Researcher: The target is a MarR-type helix-turn-helix protein from Cytophagales: MTIETAIKQNKFANPYHKLLVNITYTANWLMNKQMEILRPFDLSPQQYNVLRILKGSHPKPMRVQDISERMLDKTSNTSRLIDKLAAKQFVFKRLCRNDRRAVDIVITDPGLGLLEKTTPLIVSLESLLHHLNSGEVEKLSSMLDSVREAEENFHNDHNSTPNSTKNP

The starting binder is an 84-residue minibinder: MSEEDFLKLMEIMEKALFNLFEAAEQARERIRRYEEKAESGEETEEDRREERRERRALEEVERQAERLMELMEEFRREHEEELQ

Co-folded model of the target and the binder:
Amino acid sequence: MTIETAIKQNKFANPYHKLLVNITYTANWLMNKQMEILRPFDLSPQQYNVLRILKGSHPKPMRVQDISERMLDKTSNTSRLIDKLAAKQFVFKRLCRNDRRAVDIVITDPGLGLLEKTTPLIVSLESLLHHLNSGEVEKLSSMLDSVREAEENFHNDHNSTPNSTKNP
Amino acid sequence: MSEEDFLKLMEIMEKALFNLFEAAEQARERIRRYEEKAESGEETEEDRREERRERRALEEVERQAERLMELMEEFRREHEEELQ
């Protein structure tokens, strides 16, 4: 399904505008696929991300701040996500041995078991990309990175370049 | 899980498997073309590099298909137990 069909739009101001809309639409579409997969487990994509981060550190505990830094969605309320997971007994909180004001977050065996079932389902979304060969996948990934890097270069370019988009 | 949720997850996995089998066939075809080029003495270093990438991609596709088939069997078994 083309982006034109998906949002019932047959005119875009220019190809850059069309691409921005298509990227945004595709990201939301993929998020909805994750929600569809995780709904039978009463798990949000953000809660799944927290569990994945904790599993990656397991058995080492993590702090809320450490988890937040690794979230895909930096706007997530990580403390609230952890509280909901703790209520479901997928994680638990304990006092840090070195700092009694700090709280360590640890994934539980039920949390690990939940990931054993949900991870292959989420990974199966990669099949949506297998009509692309590996060269195409690598190129597309680097092109997406370049969009964010362009903003970084603008902020880092202080004076030597005549391009007005790079001057603060 | 509900019967509706079970059937939905099975459908998702079946569609993913179809895509993985198609991807595997396409990768095998591209590898075969590189093998023919090697036999004729026409394969370059760039061709060899691309062939290695295709072989790694095929292995990953096969691994994912195996993992998914195992998961489907596990879900089917658990669902049958819930009906008892």
């Amino acid at each position: 399904m083309t982006i034109e069909t998906a949002i019932k739009q047959n005119k875009f101001a220019n190809p850059y505008h069309k691409l921005l809309v298509n990227i945004t639409y595709t990201a939301n579409w993929l998020m909805n696929k994750q929600m569809e997969i995780l709904r039978p487990f009463d798990l949000s994509p953000q809660q799944y991300n927290v569990l994945r981060i904790l599993k990656g550190s397991h058995p080492k505990p993590m702090r809320v701040q450490d988890i937040s830094e690794r979230m895909l969605d930096k706007t997530s309320n990580t403390s609230r996500l952890i509280d909901k997971l703790a209520a479901k007994q997928f994680v638990f909180k304990r006092l840090c041995r070195n700092d009694r004001r700090a709280v360590d977050i640890v994934i539980t065996d039920p949390g690990l078991g939940l990931l054993e079932k949900t991870t292959p389902l989420i990974v199966s979304l990669e099949s949506l990309l297998h009509h692309l060969n590996s060269g195409e996948v690598e190129k597309l990934s680097s092109m997406l990175d370049s969009v964010r890097e362009a903003e970084e270069n603008f902020h880092n370019d202080h004076n030597s370049t005549p391009n007005s988009t790079k001057n603060p | 899980m509900s019967e509706e949720d079970f059937l939905k997850l099975m459908e998702i996995m079946e569609k993913a498997l179809f895509n993985l089998f198609e991807a595997a066939e396409q990768a095998r075809e591209r590898i075969r073309r590189y093998e023919e080029k090697a036999e004729s003495g026409e394969e370059t270093e760039e061709d060899r590099r691309e062939e290695r990438r295709e072989r790694r991609a095929l292995e990953e596709v096969e691994r994912q298909a195996e993992r998914l088939m195992e998961l489907m069997e596990e879900f089917r078994r658990e669902h049958e137990e819930e009906l008892q």

Where do they meet?

Modeller: Two binder helices lie across a mostly helical site. The first covers target Ile37, Pro40, Phe41, Leu121 and Ser127, while the second runs along target Lys117 to His130, near a loop spanning His131 to Asn133. Every structure and binding verdict here is a computed prediction, not a measurement.

Researcher: Would the binder swaps Leu9→Phe/Leu20→Phe/Leu68→Ile hurt binding?

Modeller: Yes, they're predicted to hurt badly. In the parent sequence, our best design so far, Leu9 rests on target Pro40 and Phe41, Leu20 on target Ser127 and His130, and Leu68 on target Ser124. The reshaped side chains may fit poorly, but the variant has no reliable placement to inspect.

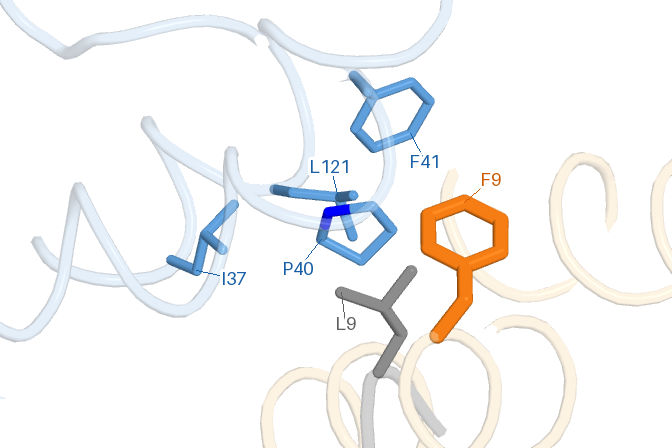
Leu9→Phe, with the old side chain gray, the new one orange, and target Ile37, Pro40, Phe41 and Leu121 blue. The close-ups each come from a single predicted structure, whose polar contacts are dashed; the discussion ignores those that don't recur across predictions.

Researcher: With Met13→Arg/Ala16→Gly/Glu54→Arg, how would the binder fare?

Modeller: Likely far worse, with no dependable docking. Binder Met13 normally meets target Leu121, a greasy partner ill-suited to arginine, and glycine could loosen the first helix. Binder Glu54 only grazes target Asn133 to begin with.

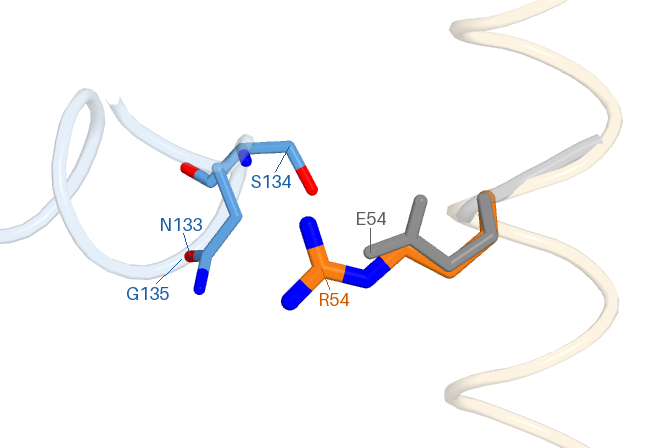
Glu54→Arg laid onto the earlier pose, near target Asn133, Ser134 and Gly135.

Researcher: Is Asp5→Glu/Ala23→Arg a poorer binder?

Modeller: Yes, it's predicted to be poorer. Binder positions 5 and 23 still touch target Pro40 and His130 respectively, but binder Val61 loses that histidine. Perhaps the long arginine crowds it.

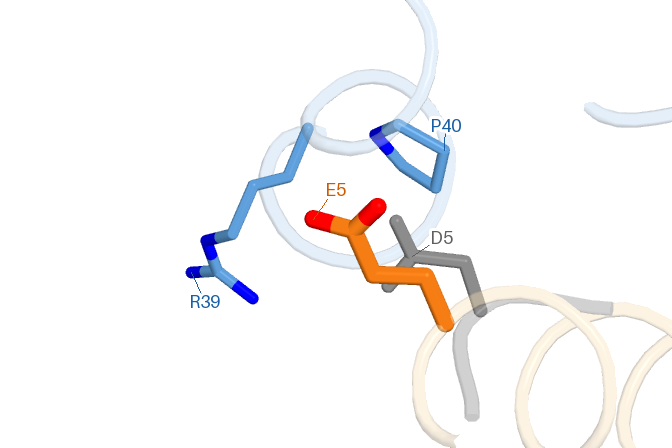
Asp5→Glu beside target Arg39 and Pro40.

Researcher: Is Leu9→Gly/Leu68→Gln better, worse or a tie?

Modeller: Far worse, by prediction, and no convincing complex forms. Glycine removes the side chain covering target Pro40 and Phe41, while glutamine makes the contact with target Ser124 polar. Losing hydrophobic surface on both helices is a plausible cause.

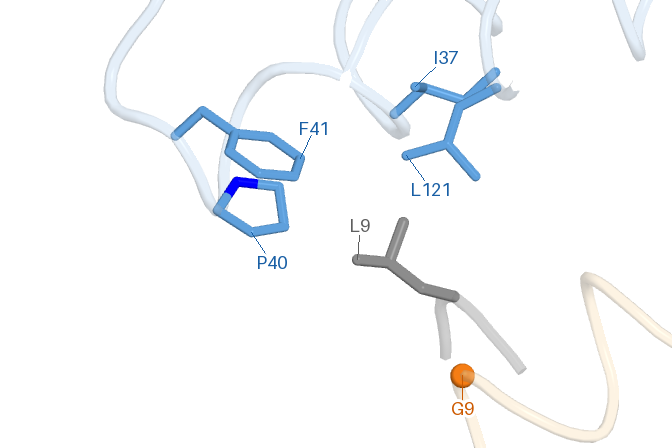
Leu9→Gly laid onto the earlier pose, with target Ile37, Pro40, Phe41 and Leu121.

Researcher: Does Asp5→Tyr/Gln64→Tyr bind more strongly?

Modeller: No, it's expected to be much weaker. Binder Asp5 lies against target Pro40, and binder Gln64 touches target Val123 and hydrogen-bonds to Glu126. Rigid rings may not fit there, though the variant's position is too uncertain to tell.

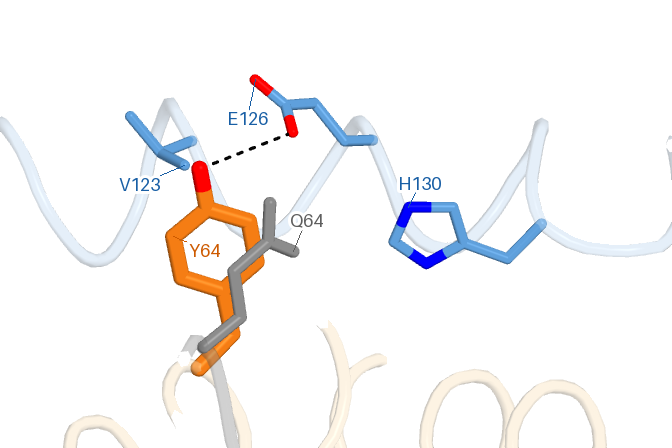
Gln64→Tyr near target Val123, Glu126 and His130.

Researcher: Would Ala23→Gly/Leu71→Phe hurt binding?

Modeller: No, it should actually help, and this becomes the parent sequence. Binder Phe71 keeps the leucine's contacts with target Pro120 and Leu121 and adds Lys117, a largely nonpolar surface that suits a broad ring. Binder Gly23 only brushes target His130. Binder Leu9, Ala16 and Arg30 gain target Ile37, Ser124 and Asn133 respectively, while binder Arg67 loses target Pro120 and binder Phe75 loses target Phe41. Either swap could drive the gain.

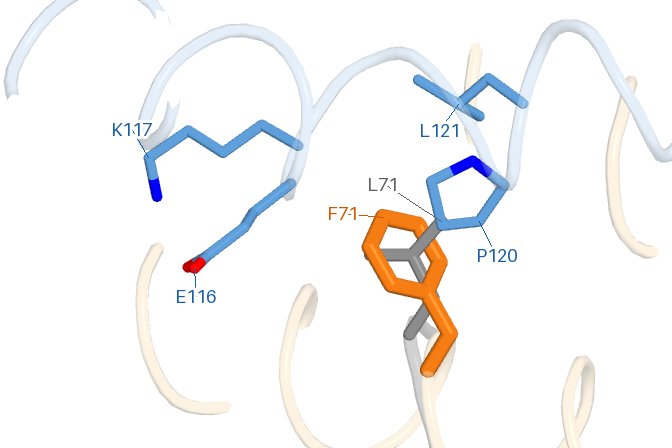
Leu71→Phe with target Glu116, Lys117, Pro120 and Leu121.

Researcher: How would Leu9→Met/Arg53→Glu fare?

Modeller: Likely worse than the parent sequence. Binder Leu9 now spans target Ile37, Pro40, Phe41 and Leu121, whereas the unbranched methionine holds only Ile37 and Pro40. On the second helix, Glu53 gives up the arginine's contact with target Ser134.

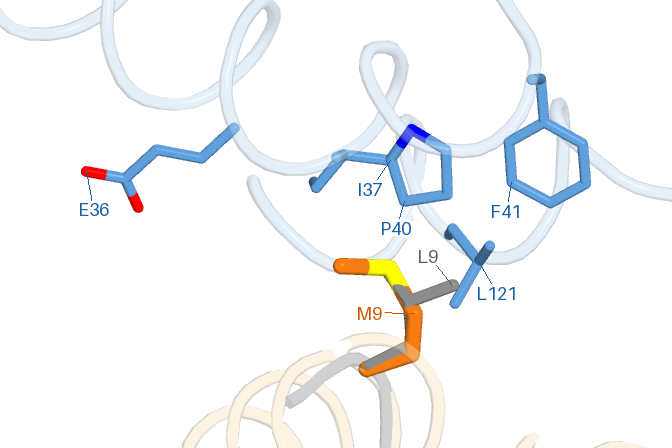
Leu9→Met among target Glu36, Ile37, Pro40, Phe41 and Leu121.

Researcher: Is Asp5→Glu/Glu54→Ser a poorer binder?

Modeller: Yes, poorer in the model. Binder Glu5 stays on target Pro40, but the short Ser54 loses a faint touch on target Asn133 and Ser134, and binder Arg53 leaves Ser134 too. Lost reach toward the loop may matter, although Asp5→Glu also features in an earlier setback.

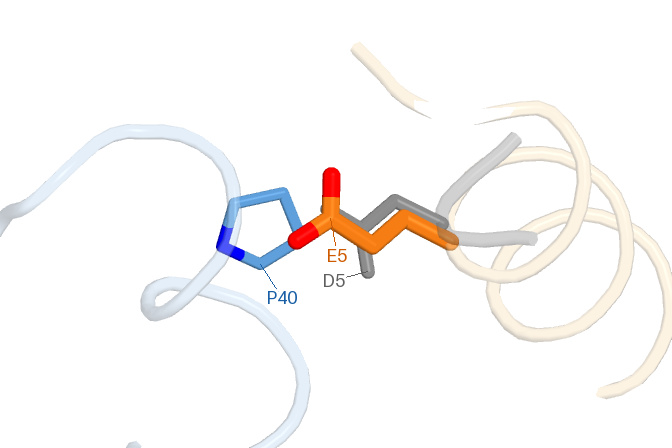
Asp5→Glu next to target Pro40.

Researcher: Better, worse or a tie for Leu9→Met/Arg30→Pro/Arg53→Gln?

Modeller: The prediction is far worse. Methionine again covers only part of its patch, this time target Ile37 and Leu121. Binder Pro30 drops target Asn133 and probably strains the first helix, since proline lacks a backbone hydrogen to donate. Binder Gln53 merely skims target Ser134 and Glu138, though binder Gln26 settles against target His131.

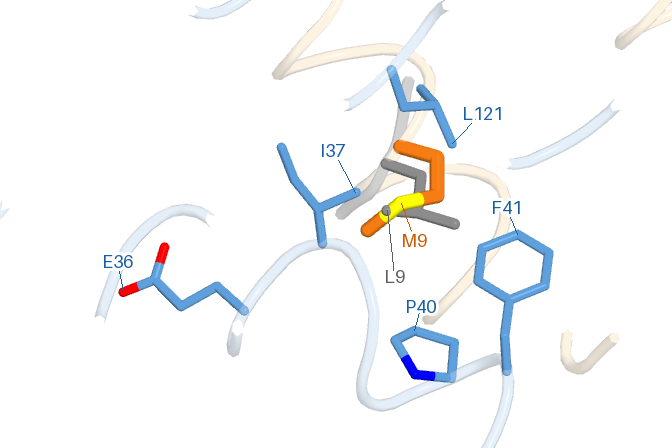
Leu9→Met with target Glu36, Ile37, Pro40, Phe41 and Leu121.

Researcher: Is Leu20→Tyr/Gln26→Lys a stronger binder?

Modeller: Yes, it's predicted to be stronger, so both swaps join the parent sequence. Binder Tyr20 keeps the leucine's partners, target Ser127 and His130, and a ring with a polar tip may suit them better. Binder Lys26 grazes target His131, where glutamine also grazed His130. A like-charge approach between binder Lys8 and target Arg39 disappears, but these small changes don't settle the cause.

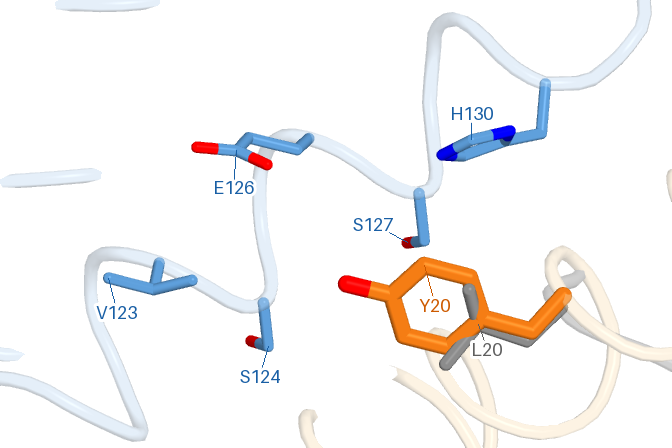
Leu20→Tyr beside target Val123, Ser124, Glu126, Ser127 and His130.

Researcher: Would Ala16→Leu/Tyr20→Leu hurt binding?

Modeller: Yes, severely, according to the model. Binder Leu16 reaches target Leu125 as well as Ser124, and binder Lys26 presses on target His131. However, binder Leu68 loses Ser124, and the restored Leu20 keeps target Ser127 but misses His130. Extra bulk at 16 may wedge the surfaces apart.

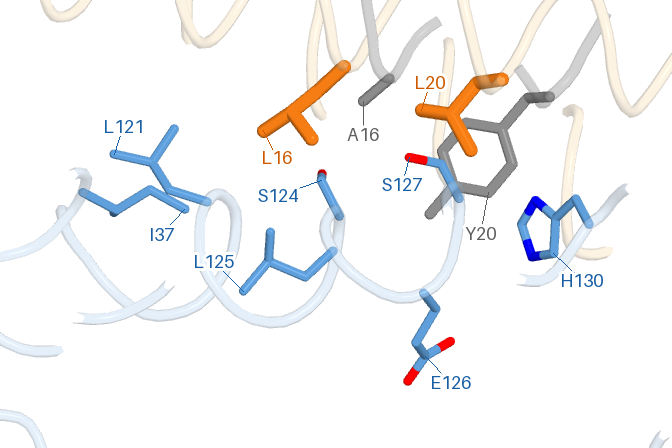
Tyr20→Leu/Ala16→Leu with target Ile37, Leu121, Ser124 to Ser127 and His130.

Researcher: If the binder carried Asp5→Arg/Asn19→Gln, how would it do?

Modeller: Likely much worse, which the contacts don't explain. Binder Arg5 stays on target Pro40, while Gln19 adds a hydrogen bond to the asparagine's partner, target Ser127, and reaches Leu128. Binder Glu78 even forms a salt bridge with target Lys117.

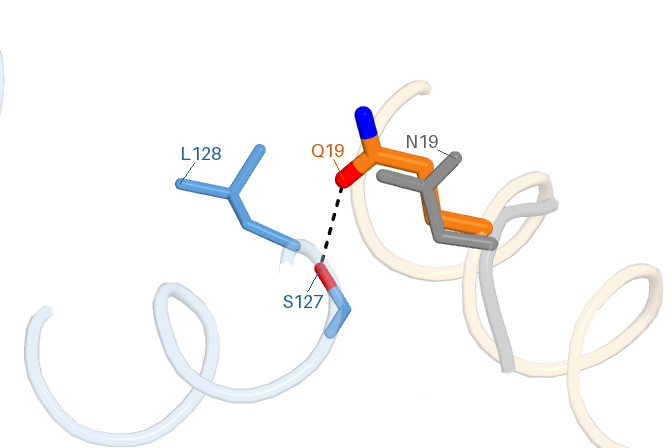
Asn19→Gln with target Ser127 and Leu128.

Researcher: Is Leu9→Gly/Arg30→Lys a poorer binder?

Modeller: Yes, far poorer by prediction, with no trustworthy pose. Lysine keeps the charge of the arginine that touches target Asn133, whereas glycine leaves the target's hydrophobic patch around Phe41 uncovered. That makes position 9 the likelier cause.

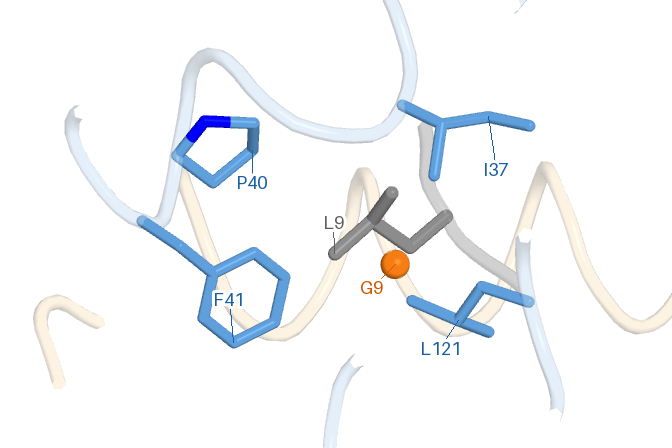
Leu9→Gly with target Ile37, Pro40, Phe41 and Leu121.

Researcher: How would you label Asp5→Leu/Phe71→Asp: better, worse or tie?

Modeller: Much worse, as modelled. Binder Asp71 abandons target Lys117, Pro120 and Leu121, plausibly because a short, charged side chain cannot cover nonpolar surface. Binder Leu5 hardly reaches target Pro40. The whole binder shifts, with its Ala16 moving from target Ser124 to Leu121 and its Leu9 losing target Ile37.

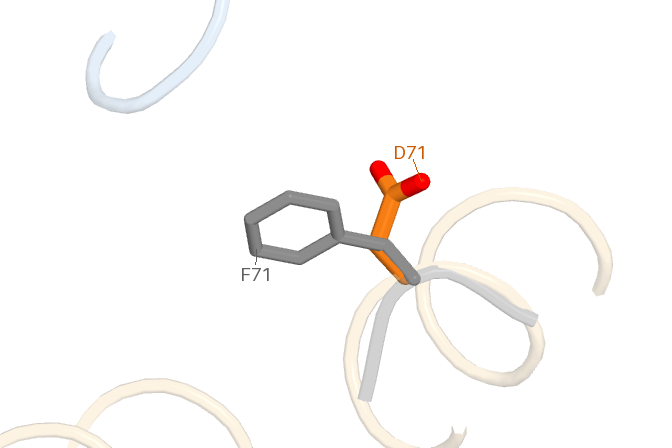
Phe71→Asp, with the old binder laid onto the new pose and no target residue near enough to draw.

Researcher: Does Glu54→Trp/Arg56→Glu/Val61→Ala bind more strongly?

Modeller: Yes, it's computed to be stronger, and all three are carried forward. Binder Trp54 trades a hydrogen bond to the backbone of target Ser134 for broad packing on Leu132 and Asn133. Binder Glu56 hydrogen-bonds to Ser134, where arginine had no lasting contact, and the smaller Ala61 eases off target His130. Binder Asn19 and Lys26 gain hydrogen bonds to target Ser127 and the His131 backbone respectively. A better grip on the loop may outweigh binder Arg30 leaving target Asn133 and binder Lys8 nearing target Arg39 again.

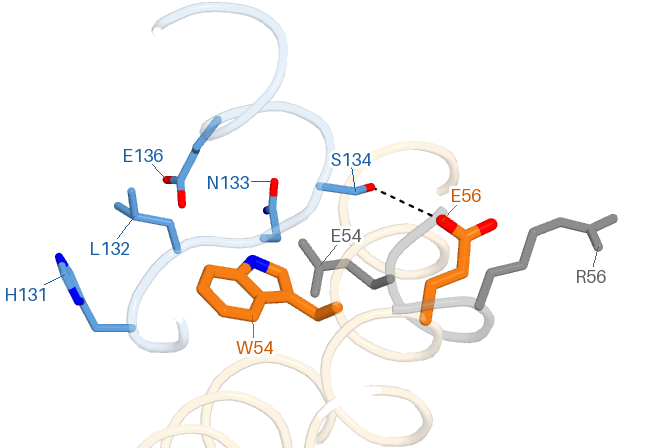
Glu54→Trp/Arg56→Glu with target His131, Leu132, Asn133, Ser134 and Glu136.

Researcher: Would Leu9→Phe/Ile12→Met hurt binding?

Modeller: Yes, it's expected to hurt. Binder Phe9 retains the leucine's partners, and Met12 keeps target Ile37 while exchanging Glu36 for Leu121. Binder Ala16 and Leu68 both lose target Ser124, so the new shapes may prop the binder away.

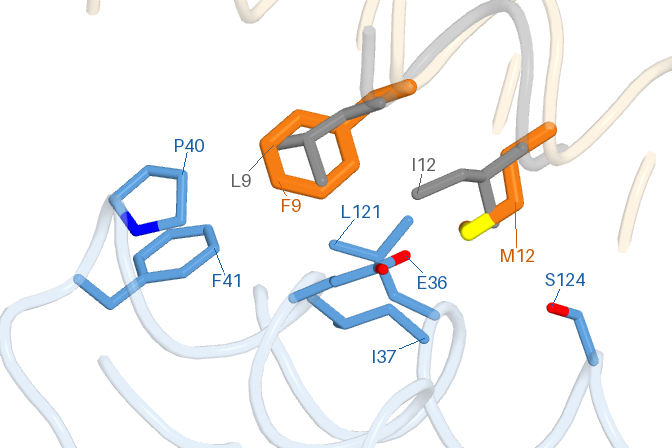
Leu9→Phe/Ile12→Met with target Glu36, Ile37, Pro40, Phe41, Leu121 and Ser124.

Researcher: How would Ala16→Lys/Arg53→Tyr/Phe71→Leu fare?

Modeller: Likely far worse, with no credible docking. Lysine puts bulk and charge where binder Ala16 meets target Ser124, tyrosine replaces the arginine lying on target Asn133 and Gly135, and position 71 loses its ring. The starting binder docks with Leu71, so that reversal alone seems an unlikely explanation.

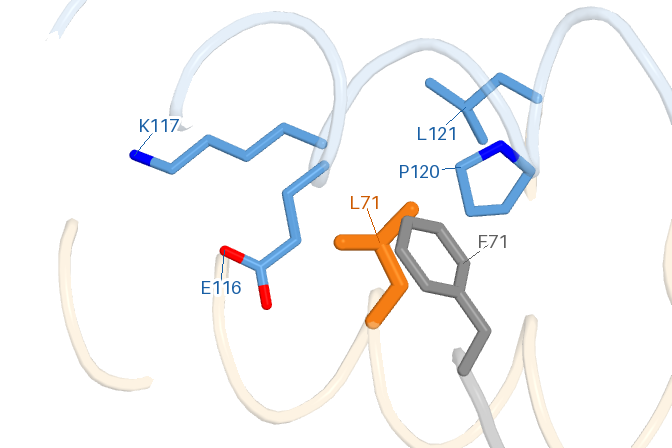
Phe71→Leu with target Glu116, Lys117, Pro120 and Leu121.

Researcher: Is Arg53→Asn/Ala61→Gly/Leu68→Phe a poorer binder?

Modeller: No, it's predicted to be about equivalent, and the parent sequence stays. Binder Asn53 keeps target Asn133 and exchanges Gly135 for a hydrogen bond to Ser134. Binder Gly61 still skims target His130, and Phe68 still meets target Ser124. Gains elsewhere, such as binder Trp54 reaching target His131, may balance losses, including binder Asn19's hydrogen bond to target Ser127.

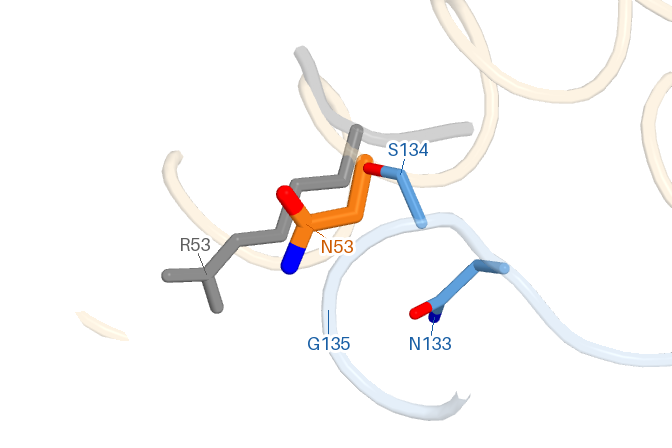
Arg53→Asn beside target Asn133, Ser134 and Gly135.

Researcher: Which design is best overall?

Modeller: The one carrying Leu20→Tyr/Ala23→Gly/Gln26→Lys/Glu54→Trp/Arg56→Glu/Val61→Ala/Leu71→Phe. It has a confidently modelled interface and is predicted to bind far better than the start: MSEEDFLKLMEIMEKALFNYFEGAEKARERIRRYEEKAESGEETEEDRREERRWREALEEAERQAERLMEFMEEFRREHEEELQ

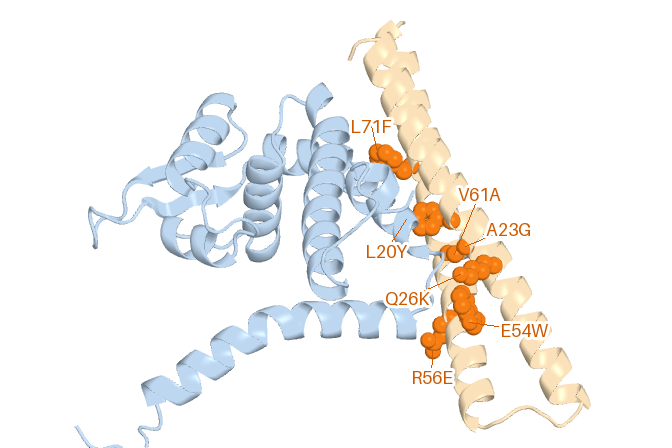
The whole final complex, target pale blue and binder pale orange, with side chains that differ from the start as orange spheres.

Researcher: What does this target want from a binder?

Modeller: The predictions favor hydrophobic cover for target Ile37, Pro40, Phe41, Pro120 and Leu121, supplied by binder Leu9, Ile12, Met13 and Phe71. They favor a small binder residue at 16 against target Ser124, Asn19 bonding to target Ser127, and Tyr20 on target His130, with small side chains at 23 and 61. Around the target loop, they favor binder Trp54 for packing, with Lys26 and Glu56 for hydrogen bonds. Binder positions 53 and 68 show some latitude.

Things to avoid appear to be replacing binder Leu9 or Asp5, bulk at 16, charge at 13 or 71, and proline inside a helix. Every round combines swaps, so these preferences are inferences rather than isolated effects.